The starting design was a helical minibinder of 78 residues, directed against a phosphatidylethanolamine-binding protein from Pancrustacea.

Target sequence: MEKHEVVPDVVPVAPAEVAKVTYPSGAIVSEGNVLTPTQVKDVPKVEWNAESSAFYTLCMTDPDAPSRKEPTYREWHHWLVGNIPGADVSKGETLSAYVGSGPPEGTGLHRYVFLVYKQNGKLSFDEPRLTNTSGDNRGGFAIRKFAEKYNLGNPIAGNLYQAEWDDYVPLLYKQLGA

Starting binder sequence: ESALEKLERIKNSDSMEDIMKLNRISYVLLEEIDPNTPAGREAYRLAREMNRAMAKGDKEGIKKYGRELIDVAKKILQ

Backbone model:
Amino acid sequence: MEKHEVVPDVVPVAPAEVAKVTYPSGAIVSEGNVLTPTQVKDVPKVEWNAESSAFYTLCMTDPDAPSRKEPTYREWHHWLVGNIPGADVSKGETLSAYVGSGPPEGTGLHRYVFLVYKQNGKLSFDEPRLTNTSGDNRGGFAIRKFAEKYNLGNPIAGNLYQAEWDDYVPLLYKQLGA
Amino acid sequence: ESALEKLERIKNSDSMEDIMKLNRISYVLLEEIDPNTPAGREAYRLAREMNRAMAKGDKEGIKKYGRELIDVAKKILQ
Repeated sequence: MEKHEVVPDVVPVAPAEVAKVTYPSGAIVSEGNVLTPTQVKDVPKVEWNAESSAFYTLCMTDPDAPSRKEPTYREWHHWLVGNIPGADVSKGETLSAYVGSGPPEGTGLHRYVFLVYKQNGKLSFDEPRLTNTSGDNRGGFAIRKFAEKYNLGNPIAGNLYQAEWDDYVPLLYKQLGA
Repeated sequence: ESALEKLERIKNSDSMEDIMKLNRISYVLLEEIDPNTPAGREAYRLAREMNRAMAKGDKEGIKKYGRELIDVAKKILQ
């Protein structure tokens, strides 16, 4: 997290635990490694040391919109799931459906940051519900402000990869209704 | 609604959401354009200039090249 400046760019405090993030392609997220949009196009498995009676919030976000050098639209969030019961992300309440990496050509490597928060109980989320067929309302997001709004505290687990444009990206743009 | 029609709706918007869309929709539009004609080469050149503007955070440059790309694409596709 600190090696890639996720502190302070995204969160004020680094999570103590590294979340295990594995993609159907066989790609494994490893604290800032470079993956391709093709490798990360499908929903990953995310694992951490979850308490079975607890609820969790999972966020995947890109602080580098439109580029890391000039992040004027920080952040573009890719996935947001609340009220995850224990370790089972699939049983959580999806606020923003998973969208893979779609960094614009020529903007270099973008960071894709996974953050897991422990909730103080089940929450009611007053957020738009975003599909994976639109990019609307994804940008200008601030996970820090979201966490404050719902009293999530600091993240308890996290990970990240970096990616730049590949030939899958135009297909993702079509999926988003572009 | 076609990619070209979508671009027309947002070409003058100042919102970063629409500016990011301008880039995304332009890449979808380019798939309809033959890069081996003079007009097609110009369309692809304009997209590359838009990408350079994107990387610099040059909002006005992105819009400028987007509008020029729309004009070239109209001649090719209509």

Binding was never measured; all structures and effects described here were computed predictions. The binder's second helix formed most of the interface, running from target Tyr73 and Asp136 to the C-terminal stretch between Tyr173 and Ala178. Its third helix lay against target loops around Pro66 and Glu105, and its first reached target Gly177.

## Mutant 1: Met16Thr

Binder Met16 rested against target Tyr73. Replacing it with threonine lowered predicted binding. Thr16 still reached the ring, but binder Met54 lost target Pro66. The shorter, branched side chain may have seated the helix less well.

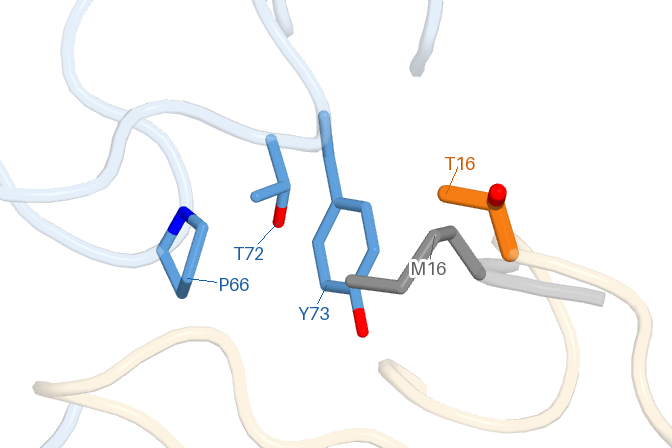
Met16Thr with target Pro66, Thr72 and Tyr73; in close-ups, old side chains are gray, new ones orange and target residues blue. In every panel, a dashed line is a polar contact in that particular model; the text follows the consensus of the predictions, so the two can differ.

## Mutant 2: Ile25Leu

Binder Ile25 lay against target Ala178. There was reason to expect that leucine left binding neither stronger nor weaker. The contact persisted, suggesting that either hydrophobic shape sufficed. Ile25 was retained.

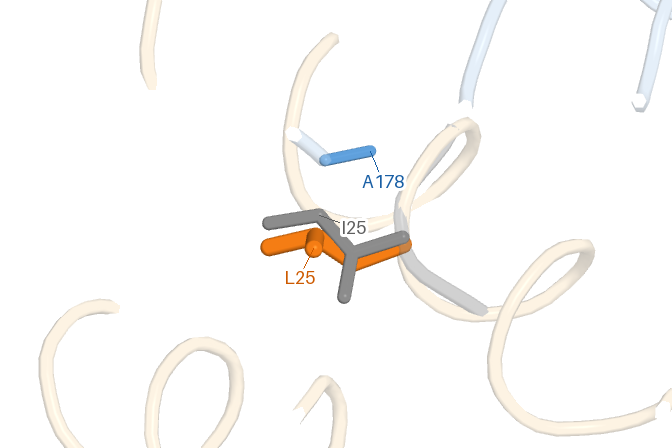
Ile25Leu beside target Ala178.

## Mutant 3: Ala3His and Glu17Asp

Binder Ala3 had no stable target contact. Glu17 touched target Tyr73 and the like-charged Asp136, and hydrogen-bonded to the Asn137 backbone. Together, the mutations were predicted to improve binding, and this mutant became the working design.

His3 grazed target Ala178, while Asp17 left Tyr73 but kept its other contacts. Binder Met16 gained target Gly139 and Gly140, and binder Arg24 gained target Leu176. The shorter acid may have let the helix settle closer, although neither mutation was tested alone.

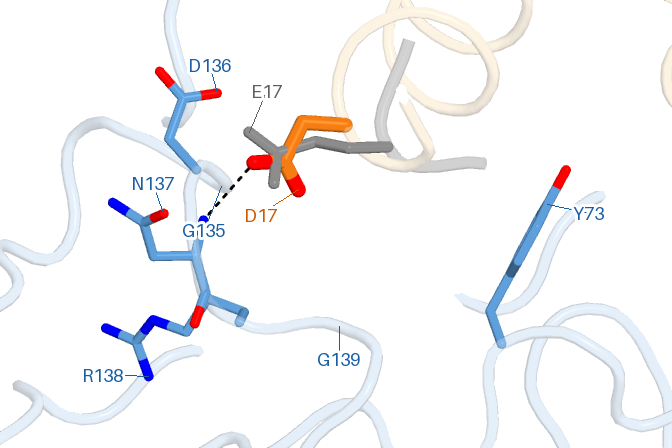
Glu17Asp with target Tyr73 and the stretch from Gly135 to Gly139.

## Mutant 4: Lys6Gln and Glu31Phe

Binder Lys6 hydrogen-bonded to the backbone of target Gly177, and Glu31 formed a salt bridge with target Lys174. The predicted effect of replacing both was a severe impairment. No reliable binding mode emerged, perhaps because two charged anchors disappeared at once.

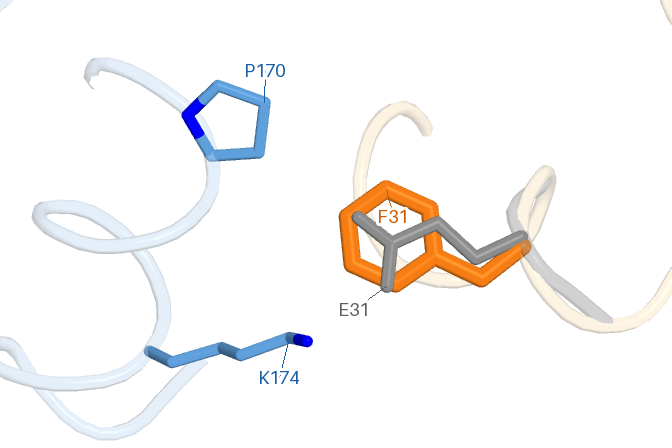
Glu31Phe, overlaid on the earlier pose, with target Pro170 and Lys174.

## Mutant 5: Lys6Glu and Lys56Gln

Binder Lys6 bonded to target Gly177, whereas Lys56 only brushed target Glu70. Compared with the working design, this mutant showed a loss of predicted affinity. Gln56 stayed marginal, and Glu6 found no lasting partner. Binder Arg24 moved from target Leu176 to Ala178, and the bridge from binder Glu31 to target Lys174 broke, suggesting that this end of the interface had shifted.

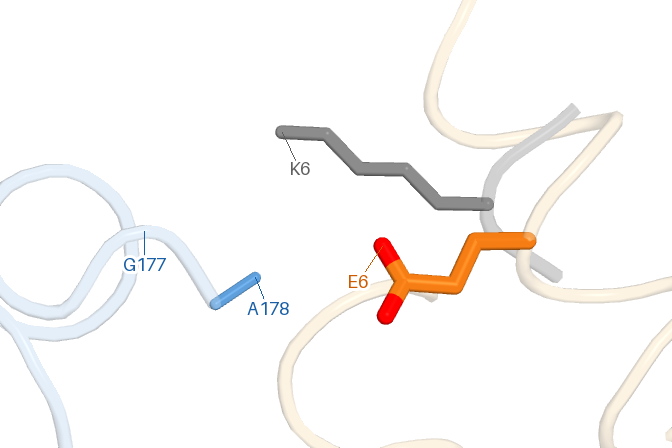
Lys6Glu with target Gly177 and Ala178.

## Mutant 6: Ile62Thr

Ile62, in the binder's fourth helix, skimmed target Tyr73. Threonine was predicted to do essentially nothing to binding and was not adopted. The faint contact vanished, so it had probably contributed little.

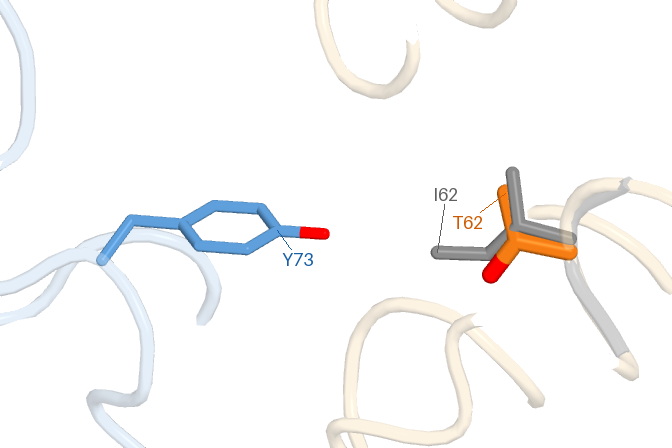
Ile62Thr near target Tyr73.

## Mutant 7: Asp17Asn

Binder Asp17 sat against target Asp136 and bonded to the Asn137 backbone. With asparagine in its place, predicted binding fell sharply, and no dependable pose remained. Removing a charge beside another acid might have seemed helpful, but a carboxylate, whether from aspartate or glutamate, may have been the better acceptor for the backbone hydrogen bond.

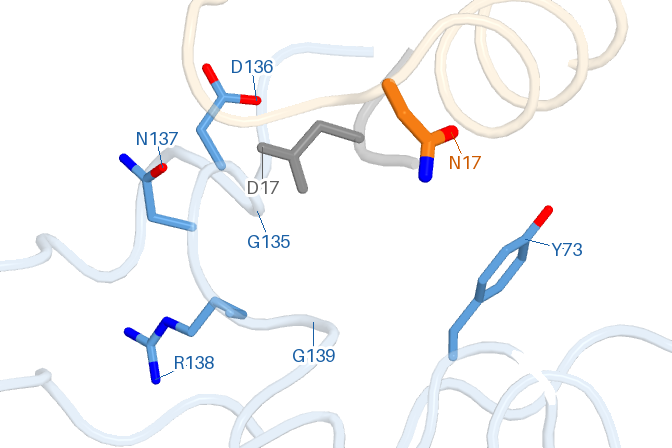
Asp17Asn, overlaid on the earlier pose, with target Tyr73 and Gly135 to Gly139.

## Mutant 8: Asn51Phe

In the working design, binder Asn51 hydrogen-bonded to the backbone of target Glu105. There were grounds to expect much weaker binding with phenylalanine. The modelled pose changed, placing Phe51 against target Val13 and Asn154. The ring could not replace the hydrogen bond and was probably too bulky for the original site.

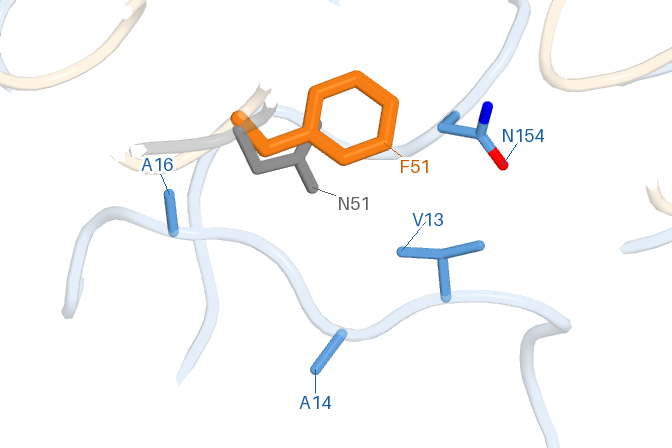
Asn51Phe with target Val13, Ala14, Ala16 and Asn154, the old binder overlaid on the new pose.

## Mutant 9: Ile19Arg

Binder Ile19 made only glancing contact with target Tyr73. Arginine was predicted to impair binding severely, and the complex could not be placed with confidence. So faint a contact hardly explained this; a long, charged side chain may have disrupted hydrophobic packing within the binder or beside Tyr73.

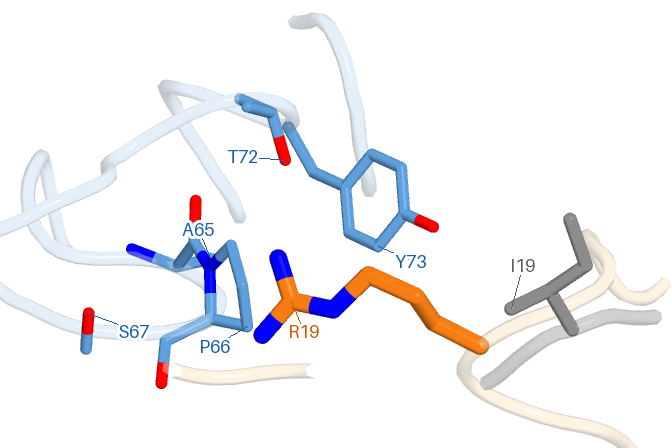
Ile19Arg, overlaid on the earlier pose, with target Ala65 to Ser67, Thr72 and Tyr73.

## Mutant 10: Asp17Asn and Gly57Tyr

Binder Asp17 bonded to the target's Asn137 backbone, and Gly57, in a binder loop, grazed target Glu70 and Thr72. The computed result of mutating both was a large impairment, with no trustworthy pose. Asp17Asn alone had done likewise, so the effect of tyrosine remained unknown.

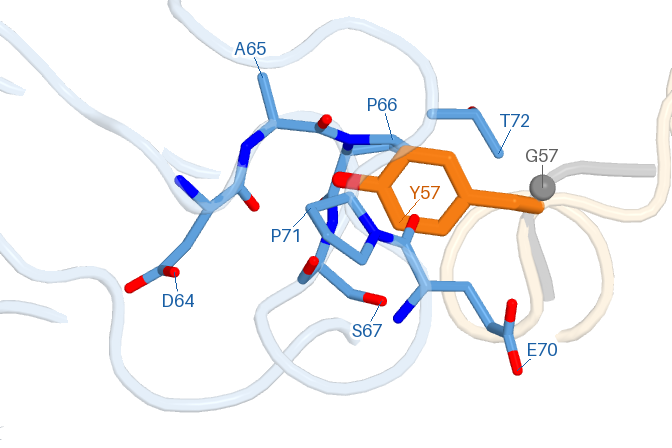
Gly57Tyr, overlaid on the earlier pose, with target Asp64 to Ser67 and Glu70 to Thr72.

## Mutant 11: Ile19His

Binder Ile19, at the fringe of target Tyr73, was next replaced by histidine. Relative to the working design, predicted affinity dropped steeply, and the pose was again uncertain. Taken with arginine, this suggested a need for an aliphatic side chain rather than a larger, polar one.

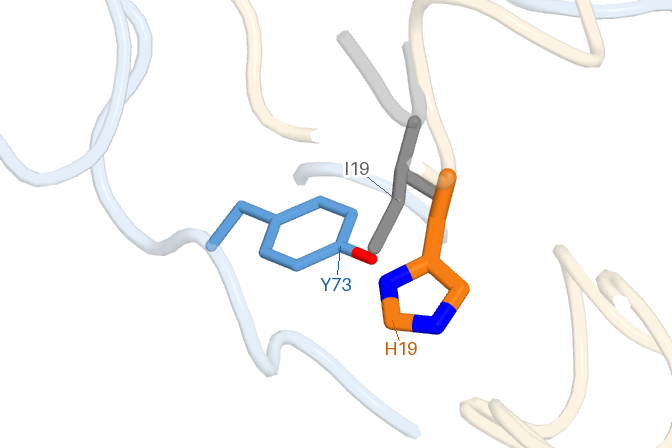
Ile19His, overlaid on the earlier pose, beside target Tyr73.

## Mutant 12: Lys6Glu

Binder Lys6, the partner of target Gly177, was now mutated alone. The prediction was greatly reduced binding. Glu6 made no stable contact; binder Lys21 and Arg24 picked up target Ala178, while binder Met16 lost target Gly139 and Gly140 and binder Asp17 loosened from target Asp136.

Glutamate, unlike lysine, could not donate a hydrogen bond to a backbone carbonyl, which may have let the binder slip. The contacts did not explain why the loss was milder alongside Lys56Gln.

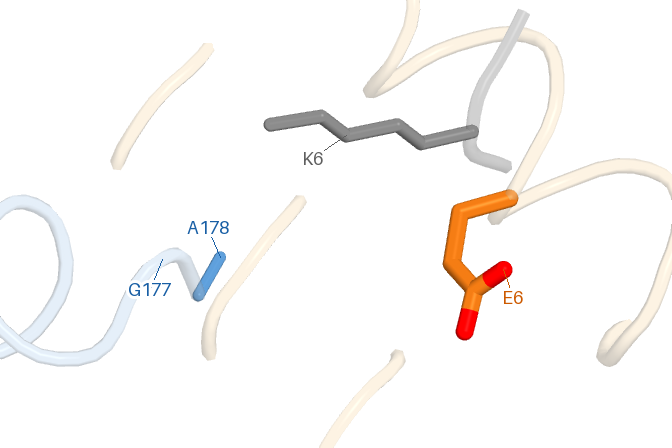
Lys6Glu with target Gly177 and Ala178.

## Mutant 13: Met20Val and Ile25Asp

Binder Met20 nestled against target Tyr73 and Trp76, and Ile25 against target Ala178. When both were changed, predicted binding declined heavily, leaving no credible pose. Valine may have fallen short of the aromatic rings, or aspartate may have spoiled a hydrophobic contact; the two could not be separated.

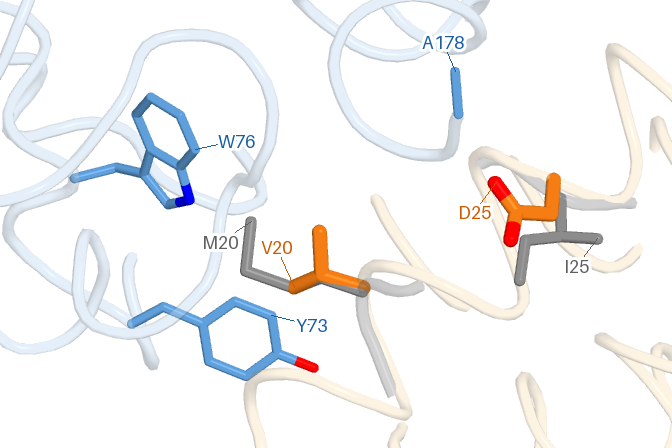
Met20Val and Ile25Asp with target Tyr73, Trp76 and Ala178.

## Mutant 14: Ile62Val

Binder Ile62 lightly touched target Tyr73. With valine, binding was expected to be about as strong as before, and the mutation was not kept. Val62 withdrew from the ring while binder Ile19 engaged it more fully. As with threonine, position 62 appeared peripheral.

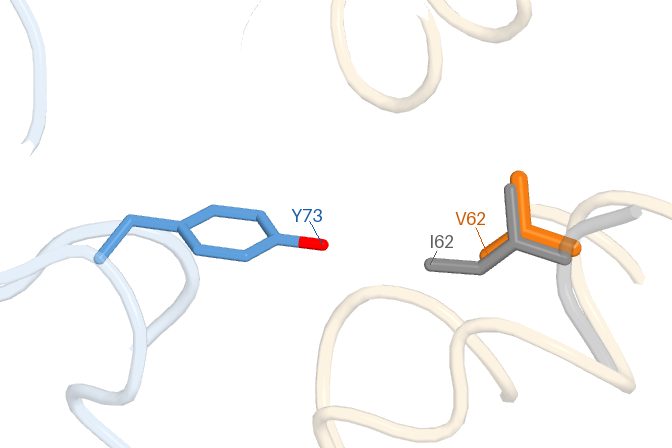
Ile62Val near target Tyr73.

## Mutant 15: Lys56Asp

Binder Lys56 lay just within reach of target Glu70. Aspartate was predicted to strengthen binding and entered the working design. Asp56 formed a salt bridge with target Lys69, so the charge reversal apparently turned a near-idle position into an attractive pairing that neither lysine nor glutamine had offered.

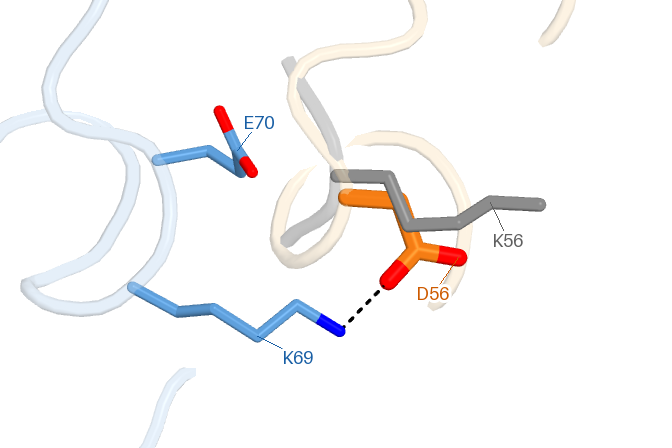
Lys56Asp with target Lys69 and Glu70.

## Mutant 16: Tyr27Thr

Binder Tyr27 hydrogen-bonded to target Glu105 and leaned on both it and Tyr173. Threonine gave a predicted improvement and was carried forward. Thr27 gave up Glu105, kept Tyr173 and gained target Pro170, while binder Arg24 lost target Leu176 and binder Val28 lost Tyr173. These contacts did not clearly explain the gain, though a compact side chain may have fitted the target helix more easily.

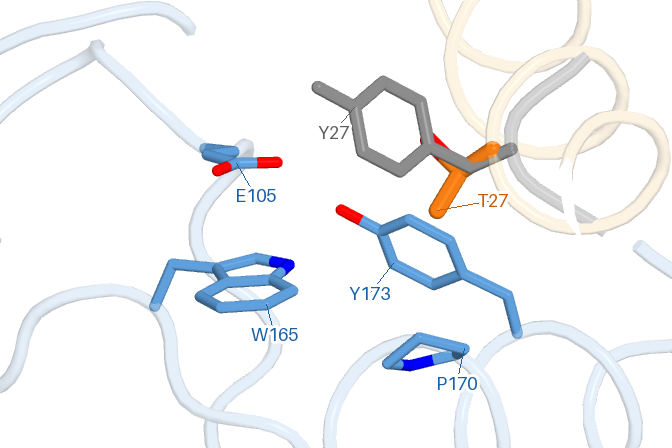
Tyr27Thr with target Glu105, Trp165, Pro170 and Tyr173.

## The final design and the target's preferences

The best design overall carried Ala3His, Glu17Asp, Tyr27Thr and Lys56Asp. It was predicted to bind far better than the starting design, through a confidently modelled interface.

Final binder sequence: ESHLEKLERIKNSDSMDDIMKLNRISTVLLEEIDPNTPAGREAYRLAREMNRAMADGDKEGIKKYGRELIDVAKKILQ

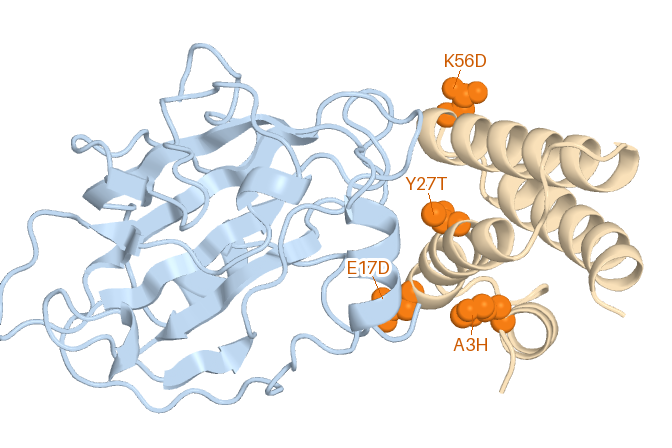
The final complex, with the target pale blue, the binder pale orange and side chains differing from the start as orange spheres.

The predictions favored long hydrophobic side chains at binder positions 16 and 20, against target Tyr73 and Trp76, with isoleucine at 19. Along the target's C-terminal stretch, they favored a compact residue at binder position 27 and accepted isoleucine or leucine at 25.

The preferred polar anchors were binder Asp17 at the target's Asn137 backbone, Asn51 beside target Glu105, and Asp56 opposite target Lys69. Salt bridges from binder Lys21 to target Asp136 and from binder Glu31 to target Lys174 persisted, though neither was tested alone. Lysine was favored at position 6, even though its Gly177 bond was not among the final contacts, whereas position 62 tolerated smaller residues. The predictions argued against an acid at 6, threonine at 16, neutralizing the acid at 17, large polar residues at 19 and a bulky ring at 51.